The starting design was a 126-residue nanobody, modelled against an archaeal homing endonuclease LAGLIDADG domain-containing protein. All structures and binding outcomes here are computed predictions, not assay measurements.

Target sequence: MRVDWNRHPVSVHSDDKEELERLVNFLKLKYSIRKRSLVMEDREEGGFLFFLYQPCDPRWVAEFMNL

Starting nanobody: EVQLQASGGGLVQAGGSLRLSCAASGRTLYVIDMAWFRQAPGKEREFVTAINRYTGNTSYTDSVKGRFTISRDNAKNTVYLEMNSLKPEDTAVYYCATNRILYSYVPTSESQYAYWGQGTQVTVSS

In silico complex, binder last:
């Protein structure tokens, strides 16, 4: 999994679609992150991605990674 | 923007120890991985070690494992490199670097680091 804070909007990438769906639910339920795209195929790099349309703290994603 | 300040270099005898520091300032929320690279005269810059500030995960190049330890102090936005059992081969300019990309692994490639501090010279005499 990779999160790129150099992009506007911020992008979240993984080869594992279910990992991204779990992250989406984690951010929604715990941190009220609701402004984001659906998880979709990454046609440029392969795998899957979604976009964040509101601020997301890197520490929240790191928390998810440690679960 | 983020700025990196490396310090703690110097001259030391073989078998000695040094502690390097890399302090980040500015927009430090997005300082994800902090890495040390080194460049000896006439050689390419090489990866030494890195830490993810938020996961705590580390990576070390083989030649420093067991001798070097990277650690973090997030309250100070600083990472430390404890260098023990120093060898003449460790003589180099040491660079601190960071990125704004959170990976599930600790990145070890120079191209994965976009922000670089000034170097600090480490000289190990025989």
């Amino acid at each position: 999994m990779r999160v790129d804070w150099n992009r506007h909007p911020v992008s979240v990438h993984s080869d594992d679609k279910e990992e991204l769906e779990r992250l989406v639910n984690f951010l929604k339920l715990k941190y009220s992150i609701r402004k984001r795209s659906l998880v979709m195929e990454d046609r440029e790099e392969g795998g899957f991605l979604f976009f964040l349309y509101q601020p997301c703290d890197p520490r929240w994603v790191a928390e998810f990674m440690n679960l | 923007e983020v700025q990196l300040q490396a310090s703690g270099g110097g001259l030391v005898q073989a078998g000695g120890s040094l502690r390097l520091s890399c302090a980040a300032s500015g927009r430090t929320l997005y300082v994800i991985d902090m890495a040390w690279f080194r460049q000896a005269p006439g050689k390419e810059r090489e990866f030494v070690t890195a830490i993810n500030r938020y996961t705590g995960n580390t990576s070390y190049t083989d030649s420093v494992k067991g001798r070097f330890t990277i650690s973090r102090d997030n309250a100070k936005n600083t990472v430390y490199l404890e260098m023990n059992s120093l060898k003449p081969e460790d003589t180099a300019v040491y660079y601190c670097a960071t990125n704004r990309i959170l990976y599930s692994y600790v990145p070890t490639s120079e191209s994965q680091y976009a922000y670089w501090g000034q170097g600090t010279q480490v000289t190990v005499s025989s």

Numbering runs sequentially along each chain, not by an antibody scheme. The binder's CDR3 loop lay along the target's N-terminal segment, where binder Arg100, Leu102 and Ser104 formed backbone-to-backbone hydrogen bonds with target Trp5, Val3 and Met1, respectively. Binder Leu102 also reached a target helix, which was further covered by Leu29, Tyr30 and Ile32 of CDR1 and Tyr54 and Thr55 of CDR2. A script chose the binder mutations, applying them to the best design so far, called the template.

## Design 1: p.Tyr54Met/p.Arg100Tyr

The predicted affinity conferred by p.Tyr54Met/p.Arg100Tyr trailed that of the template. Binder Met54 kept the contacts with target Pro58 and Arg59 and added Ala62. Binder Tyr100 rested against target Trp5 and Asn6 but lacked arginine's side-chain hydrogen bond to the Trp5 backbone. That loss may have mattered, though other contacts shifted too and neither mutation was tested alone.

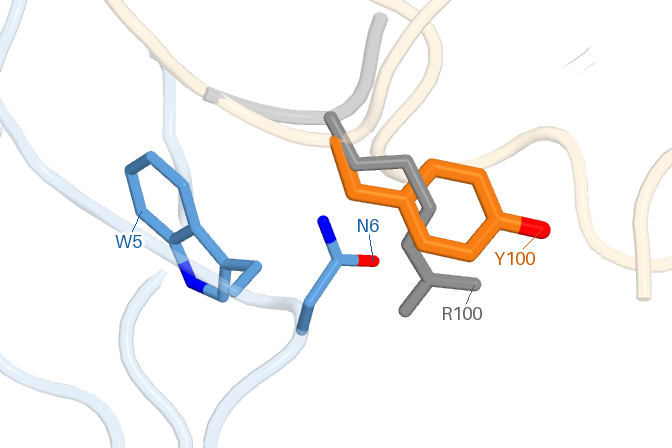
The p.Arg100Tyr mutation beside target Trp5 and Asn6, with the old side chain gray, the new one orange and target residues blue. In every panel, a dashed line is a polar contact in that particular model; the text goes by what most predictions agree on, which may be fewer bonds.

## Design 2: p.Asn57Ser

For the p.Asn57Ser variant, modelled binding strength stayed about the same. Neither side chain made steady contact with the target from this CDR2 position, and the template was kept.

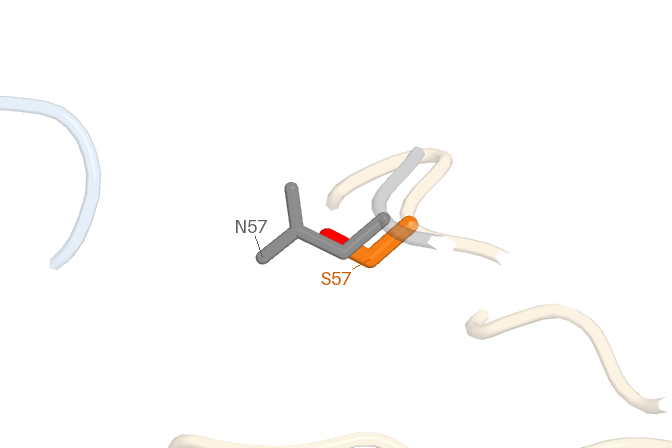
The p.Asn57Ser mutation, with no target residue close enough to draw.

## Design 3: p.Leu29Gly/p.Tyr30Asp

The p.Leu29Gly/p.Tyr30Asp pair made predicted binding much weaker. Both original residues had touched target Pro58, and the tyrosine also met target Trp5. The variant could not be placed reliably, perhaps because flexible glycine and charged aspartate offered this nonpolar patch little cover.

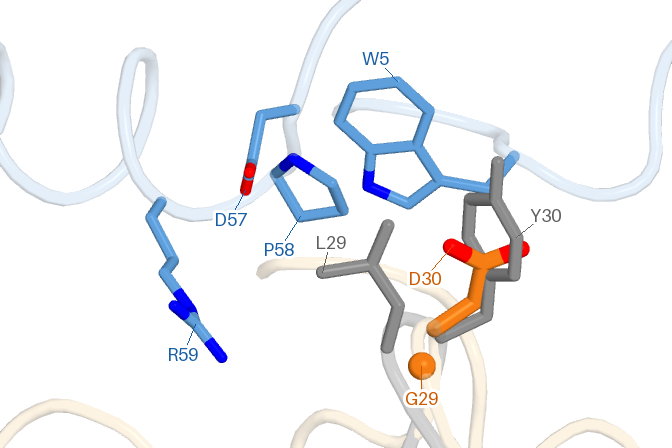
The p.Leu29Gly/p.Tyr30Asp mutations near target Trp5, Asp57, Pro58 and Arg59.

## Design 4: p.Leu102Tyr

By prediction, p.Leu102Tyr left the binder holding the target far less tightly. The leucine had sat among target Trp5, Val61 and Met65, and with tyrosine no dependable binding mode emerged. Either the larger ring or its polar hydroxyl could have been responsible, and this design alone could not distinguish them.

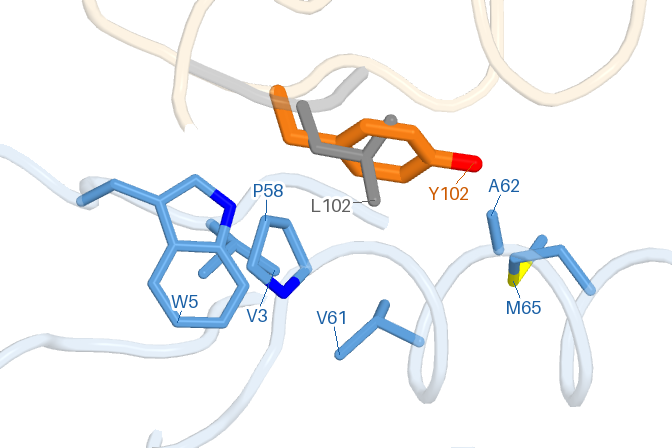
The p.Leu102Tyr mutation among target Trp5, Val61 and Met65.

## Design 5: p.Tyr54Ile/p.Ser104Trp

For p.Tyr54Ile/p.Ser104Trp, the computed verdict was a large loss. Binder Tyr54 had leaned on target Pro58 and Arg59, while the hydroxyl of binder Ser104 had bonded to the backbone of target Met1. The new complex was too uncertain to interpret, so either mutation could have been at fault.

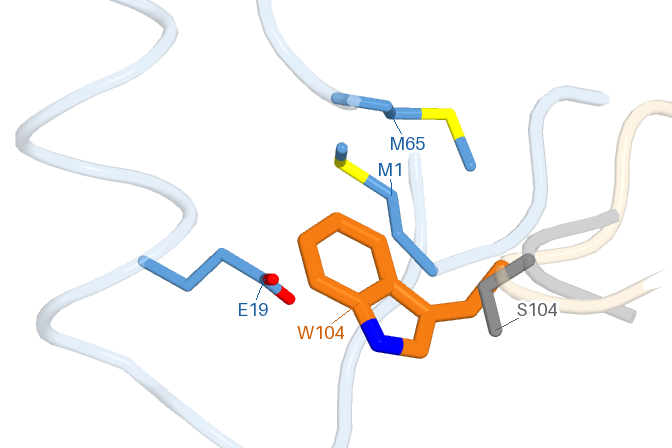
The p.Ser104Trp mutation near target Met1, Glu19 and Met65.

## Design 6: p.Ile101Leu

The affinity predicted with p.Ile101Leu fell far below the template's. The isoleucine had lain against target Arg2 and Asp4, and the variant found no convincing placement. Isoleucine branches next to the backbone and favors extended conformations, so it may have helped CDR3 pair with the target strand.

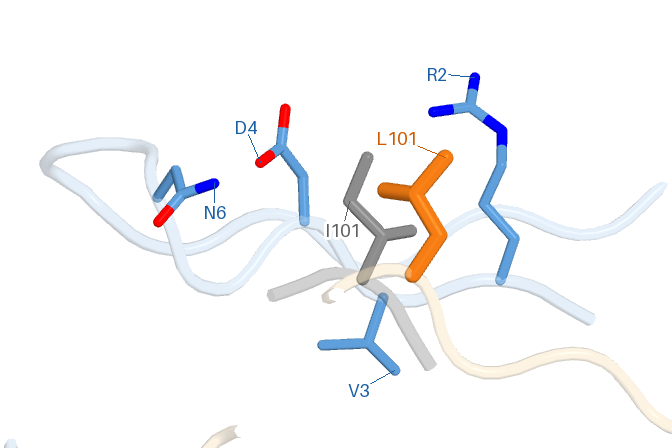
The p.Ile101Leu mutation beside target Arg2, Val3, Asp4 and Asn6.

## Design 7: p.Leu102Phe

For the p.Leu102Phe variant, predicted binding strength grew greatly, and it became the template. Binder Phe102 kept the backbone bond to target Val3 and the contacts with Trp5, Val61 and Met65, while adding Pro58 and Ala62. Binder Ile32 also gained contact with target Trp5. The ring apparently filled this hydrophobic pocket better, pointing to the hydroxyl as tyrosine's problem.

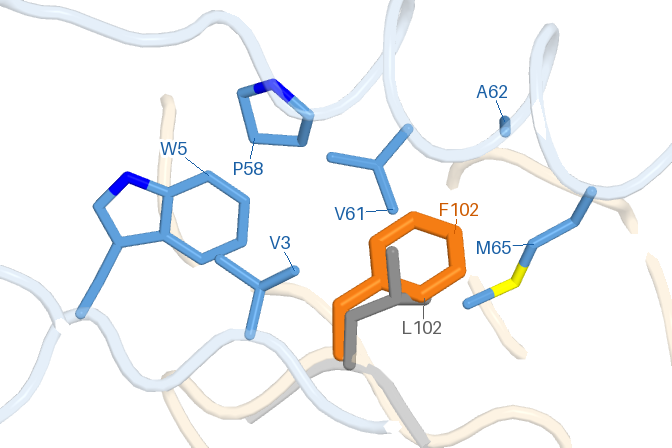
The p.Leu102Phe mutation among target Val3, Trp5, Pro58, Val61, Ala62 and Met65.

## Design 8: p.Arg100Ala

The p.Arg100Ala mutation made modelled binding much weaker. Alanine preserved the backbone pairing with target Trp5 but lost arginine's side-chain hydrogen bond and packing there. Binder Phe102 also traded its contacts with target Trp5 and Pro58 for Val3, suggesting that arginine helped seat the loop.

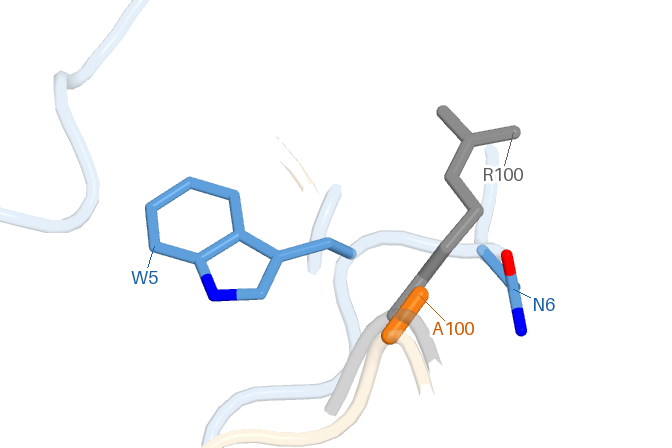
The p.Arg100Ala mutation beside target Trp5 and Asn6.

## Design 9: p.Tyr54Asn

With p.Tyr54Asn, the binder was expected to hold the target far less tightly. The tyrosine had covered target Pro58 and Arg59, a job for which small, polar asparagine probably offered too little surface. No trustworthy arrangement emerged to confirm this.

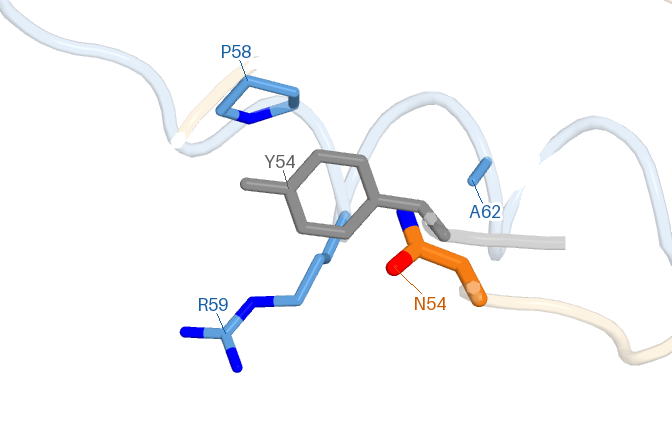
The p.Tyr54Asn mutation near target Pro58, Arg59 and Ala62.

## Design 10: p.Tyr30Arg

The computed verdict on p.Tyr30Arg was a large loss. Binder Arg30 still touched target Trp5 and now bonded to its backbone, but gave up target Pro58. Meanwhile, binder Arg100 lost its own side-chain bond to that backbone, and binder Phe102 lost contact with the tryptophan. The arginines may have competed for one site.

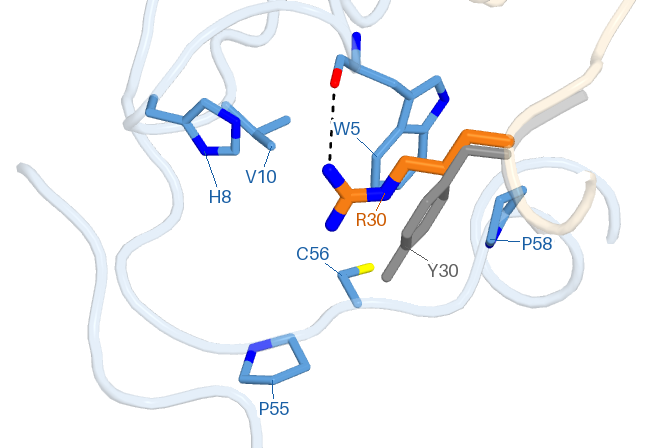
The p.Tyr30Arg mutation near target Trp5, His8 and Pro58.

## Design 11: p.Tyr30Pro

The predicted affinity conferred by p.Tyr30Pro exceeded the template's, and the mutation was carried forward. Proline touched target Trp5 and Pro58 as tyrosine had, while binder Leu29 lost its contact with target Pro58. The contacts did not explain the gain, though proline may have stiffened CDR1 in a suitable shape.

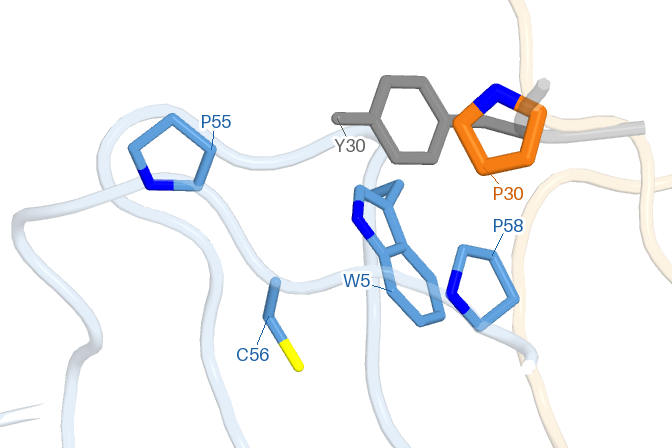
The p.Tyr30Pro mutation near target Trp5, Pro55, Cys56 and Pro58.

## Design 12: p.Arg100Leu

For the p.Arg100Leu variant, computed binding strength shrank sharply. Leucine kept the backbone pairing with target Trp5, but its side chain met target Asn6 instead, and binder Tyr115 lost a hydrogen bond to that asparagine. Like tyrosine and alanine, it failed to replace arginine's side-chain bond, a likely common cause.

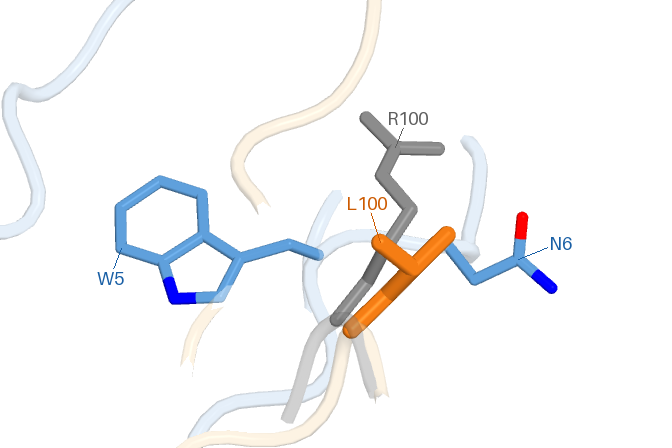
The p.Arg100Leu mutation beside target Trp5 and Asn6.

## Design 13: p.Phe102Tyr

The p.Phe102Tyr mutation made predicted binding much weaker. Adding only a hydroxyl to the ring that sat between target Trp5 and the helix left no reliable complex. This echoed design 4, and probably reflected the cost of burying a polar group without a partner.

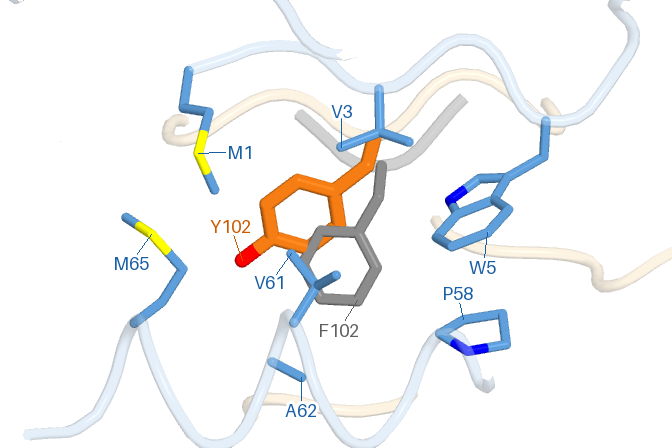
The p.Phe102Tyr mutation among target Trp5, Val61, Ala62 and Met65.

## Design 14: p.Thr55Ile/p.Phe102Ile

As modelled, p.Thr55Ile/p.Phe102Ile left the binder gripping far less tightly. Binder Thr55 and Phe102 had both touched target Ala62, and the variant's position was unresolved. Isoleucine may have fitted the phenylalanine's pocket poorly, but the two effects could not be separated.

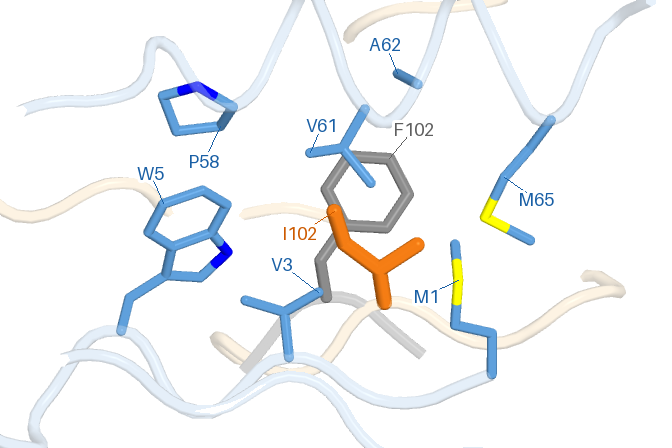
The p.Phe102Ile mutation among target Trp5, Pro58, Val61 and Met65.

## Design 15: p.Ile101Tyr

For p.Ile101Tyr, the predicted verdict was a heavy loss. Isoleucine's contacts with target Arg2 and Asp4 gave way to an uncertain complex. Since an isomer and an aromatic had both fared badly, this position seemed to depend on isoleucine's particular shape.

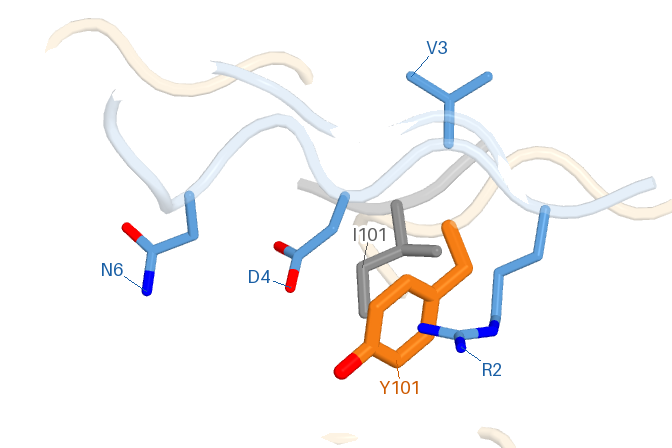
The p.Ile101Tyr mutation beside target Arg2, Val3, Asp4 and Asn6.

## Design 16: p.Leu29Glu/p.Ala114Lys

The modelled affinity with p.Leu29Glu/p.Ala114Lys surpassed the template's, and both mutations were kept. Neither position had steady target contact in the template. Afterward, binder Glu29 still had none, and binder Lys114 only grazed target Asn6. The contacts left the gain unexplained, and neither mutation could be credited alone.

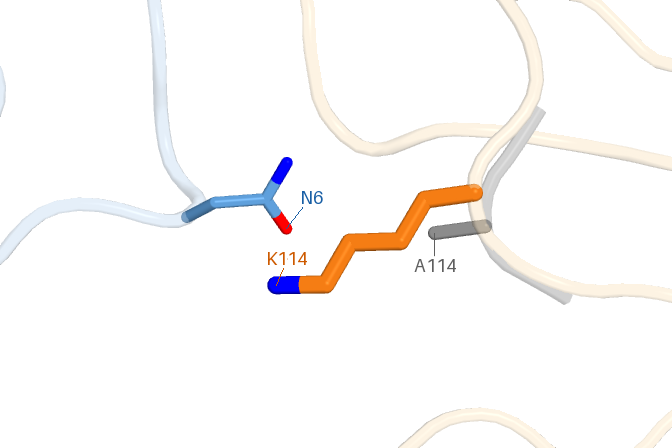
The p.Ala114Lys mutation near target Asn6.

## Design 17: p.Pro30Phe/p.Phe102His

For the p.Pro30Phe/p.Phe102His variant, expected binding strength dropped steeply. Both replaced residues had pressed against target Trp5 and Pro58, and the variant had no clear docking position. A looser CDR1, a polar histidine in the pocket, or both could have been the cause.

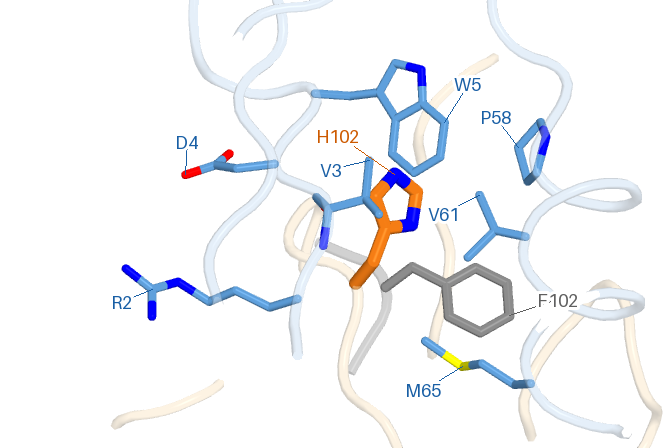
The p.Phe102His mutation, laid onto the earlier design's pose, among target Trp5, Pro58, Val61 and Met65.

## Design 18: p.Pro30Leu

The p.Pro30Leu mutation made computed binding much weaker. Proline had rested on target Trp5 and Pro58, whereas leucine yielded no credible placement. Hydrophobicity alone was apparently insufficient at a position that had accommodated tyrosine and preferred proline.

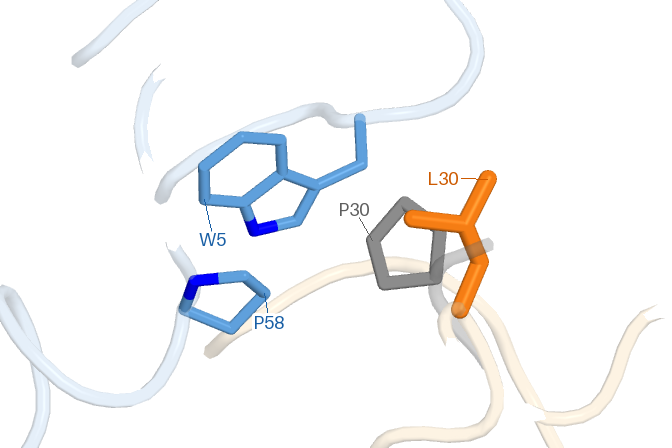
The p.Pro30Leu mutation beside target Trp5 and Pro58.

## What this target wants

The best design was design 16, carrying p.Leu29Glu/p.Tyr30Pro/p.Leu102Phe/p.Ala114Lys, and it was predicted to bind far better than the starting nanobody.

Final sequence: EVQLQASGGGLVQAGGSLRLSCAASGRTEPVIDMAWFRQAPGKEREFVTAINRYTGNTSYTDSVKGRFTISRDNAKNTVYLEMNSLKPEDTAVYYCATNRIFYSYVPTSESQYKYWGQGTQVTVSS

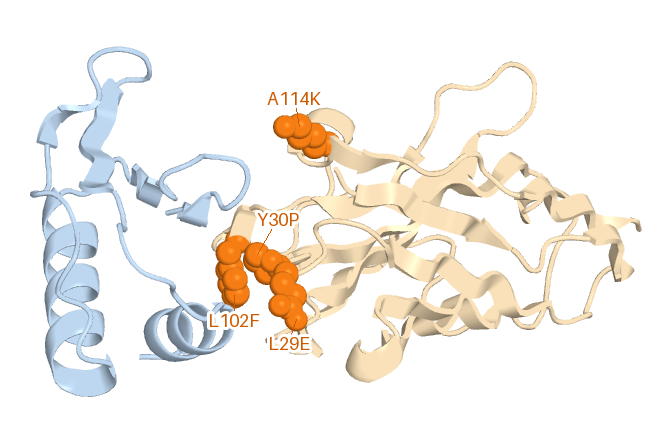
The whole final complex, with the target pale blue, the binder pale orange and side chains that differ from the start as orange spheres.

The predictions favored a binder that paired its CDR3 backbone with target Met1, Val3 and Trp5 while covering the hydrophobic surface between that tryptophan and the helix. At binder position 102, phenylalanine filled the pocket best, ahead of leucine. Position 100 favored arginine, whose side chain bonded to the backbone of target Trp5, and position 101 favored isoleucine against the target strand.

Around that core, the predictions preferred proline at binder position 30, against target Trp5 and Pro58, and tyrosine's broad ring at 54, over target Pro58 and Arg59. Binder Ile32, Thr55 and Tyr103 added packing, and binder Asn99, Ser104 and Tyr115 added hydrogen bonds, though none was varied alone. At the periphery, binder Glu29 and Lys114 were favored as a pair.

The predictions argued against a hydroxyl on the ring at binder position 102, arginine or leucine at 30, asparagine at 54, and every replacement tried at 100 and 101. Chemical resemblance was no guarantee of safety at the core, where one added hydroxyl or one shifted methyl group was enough for a large predicted loss.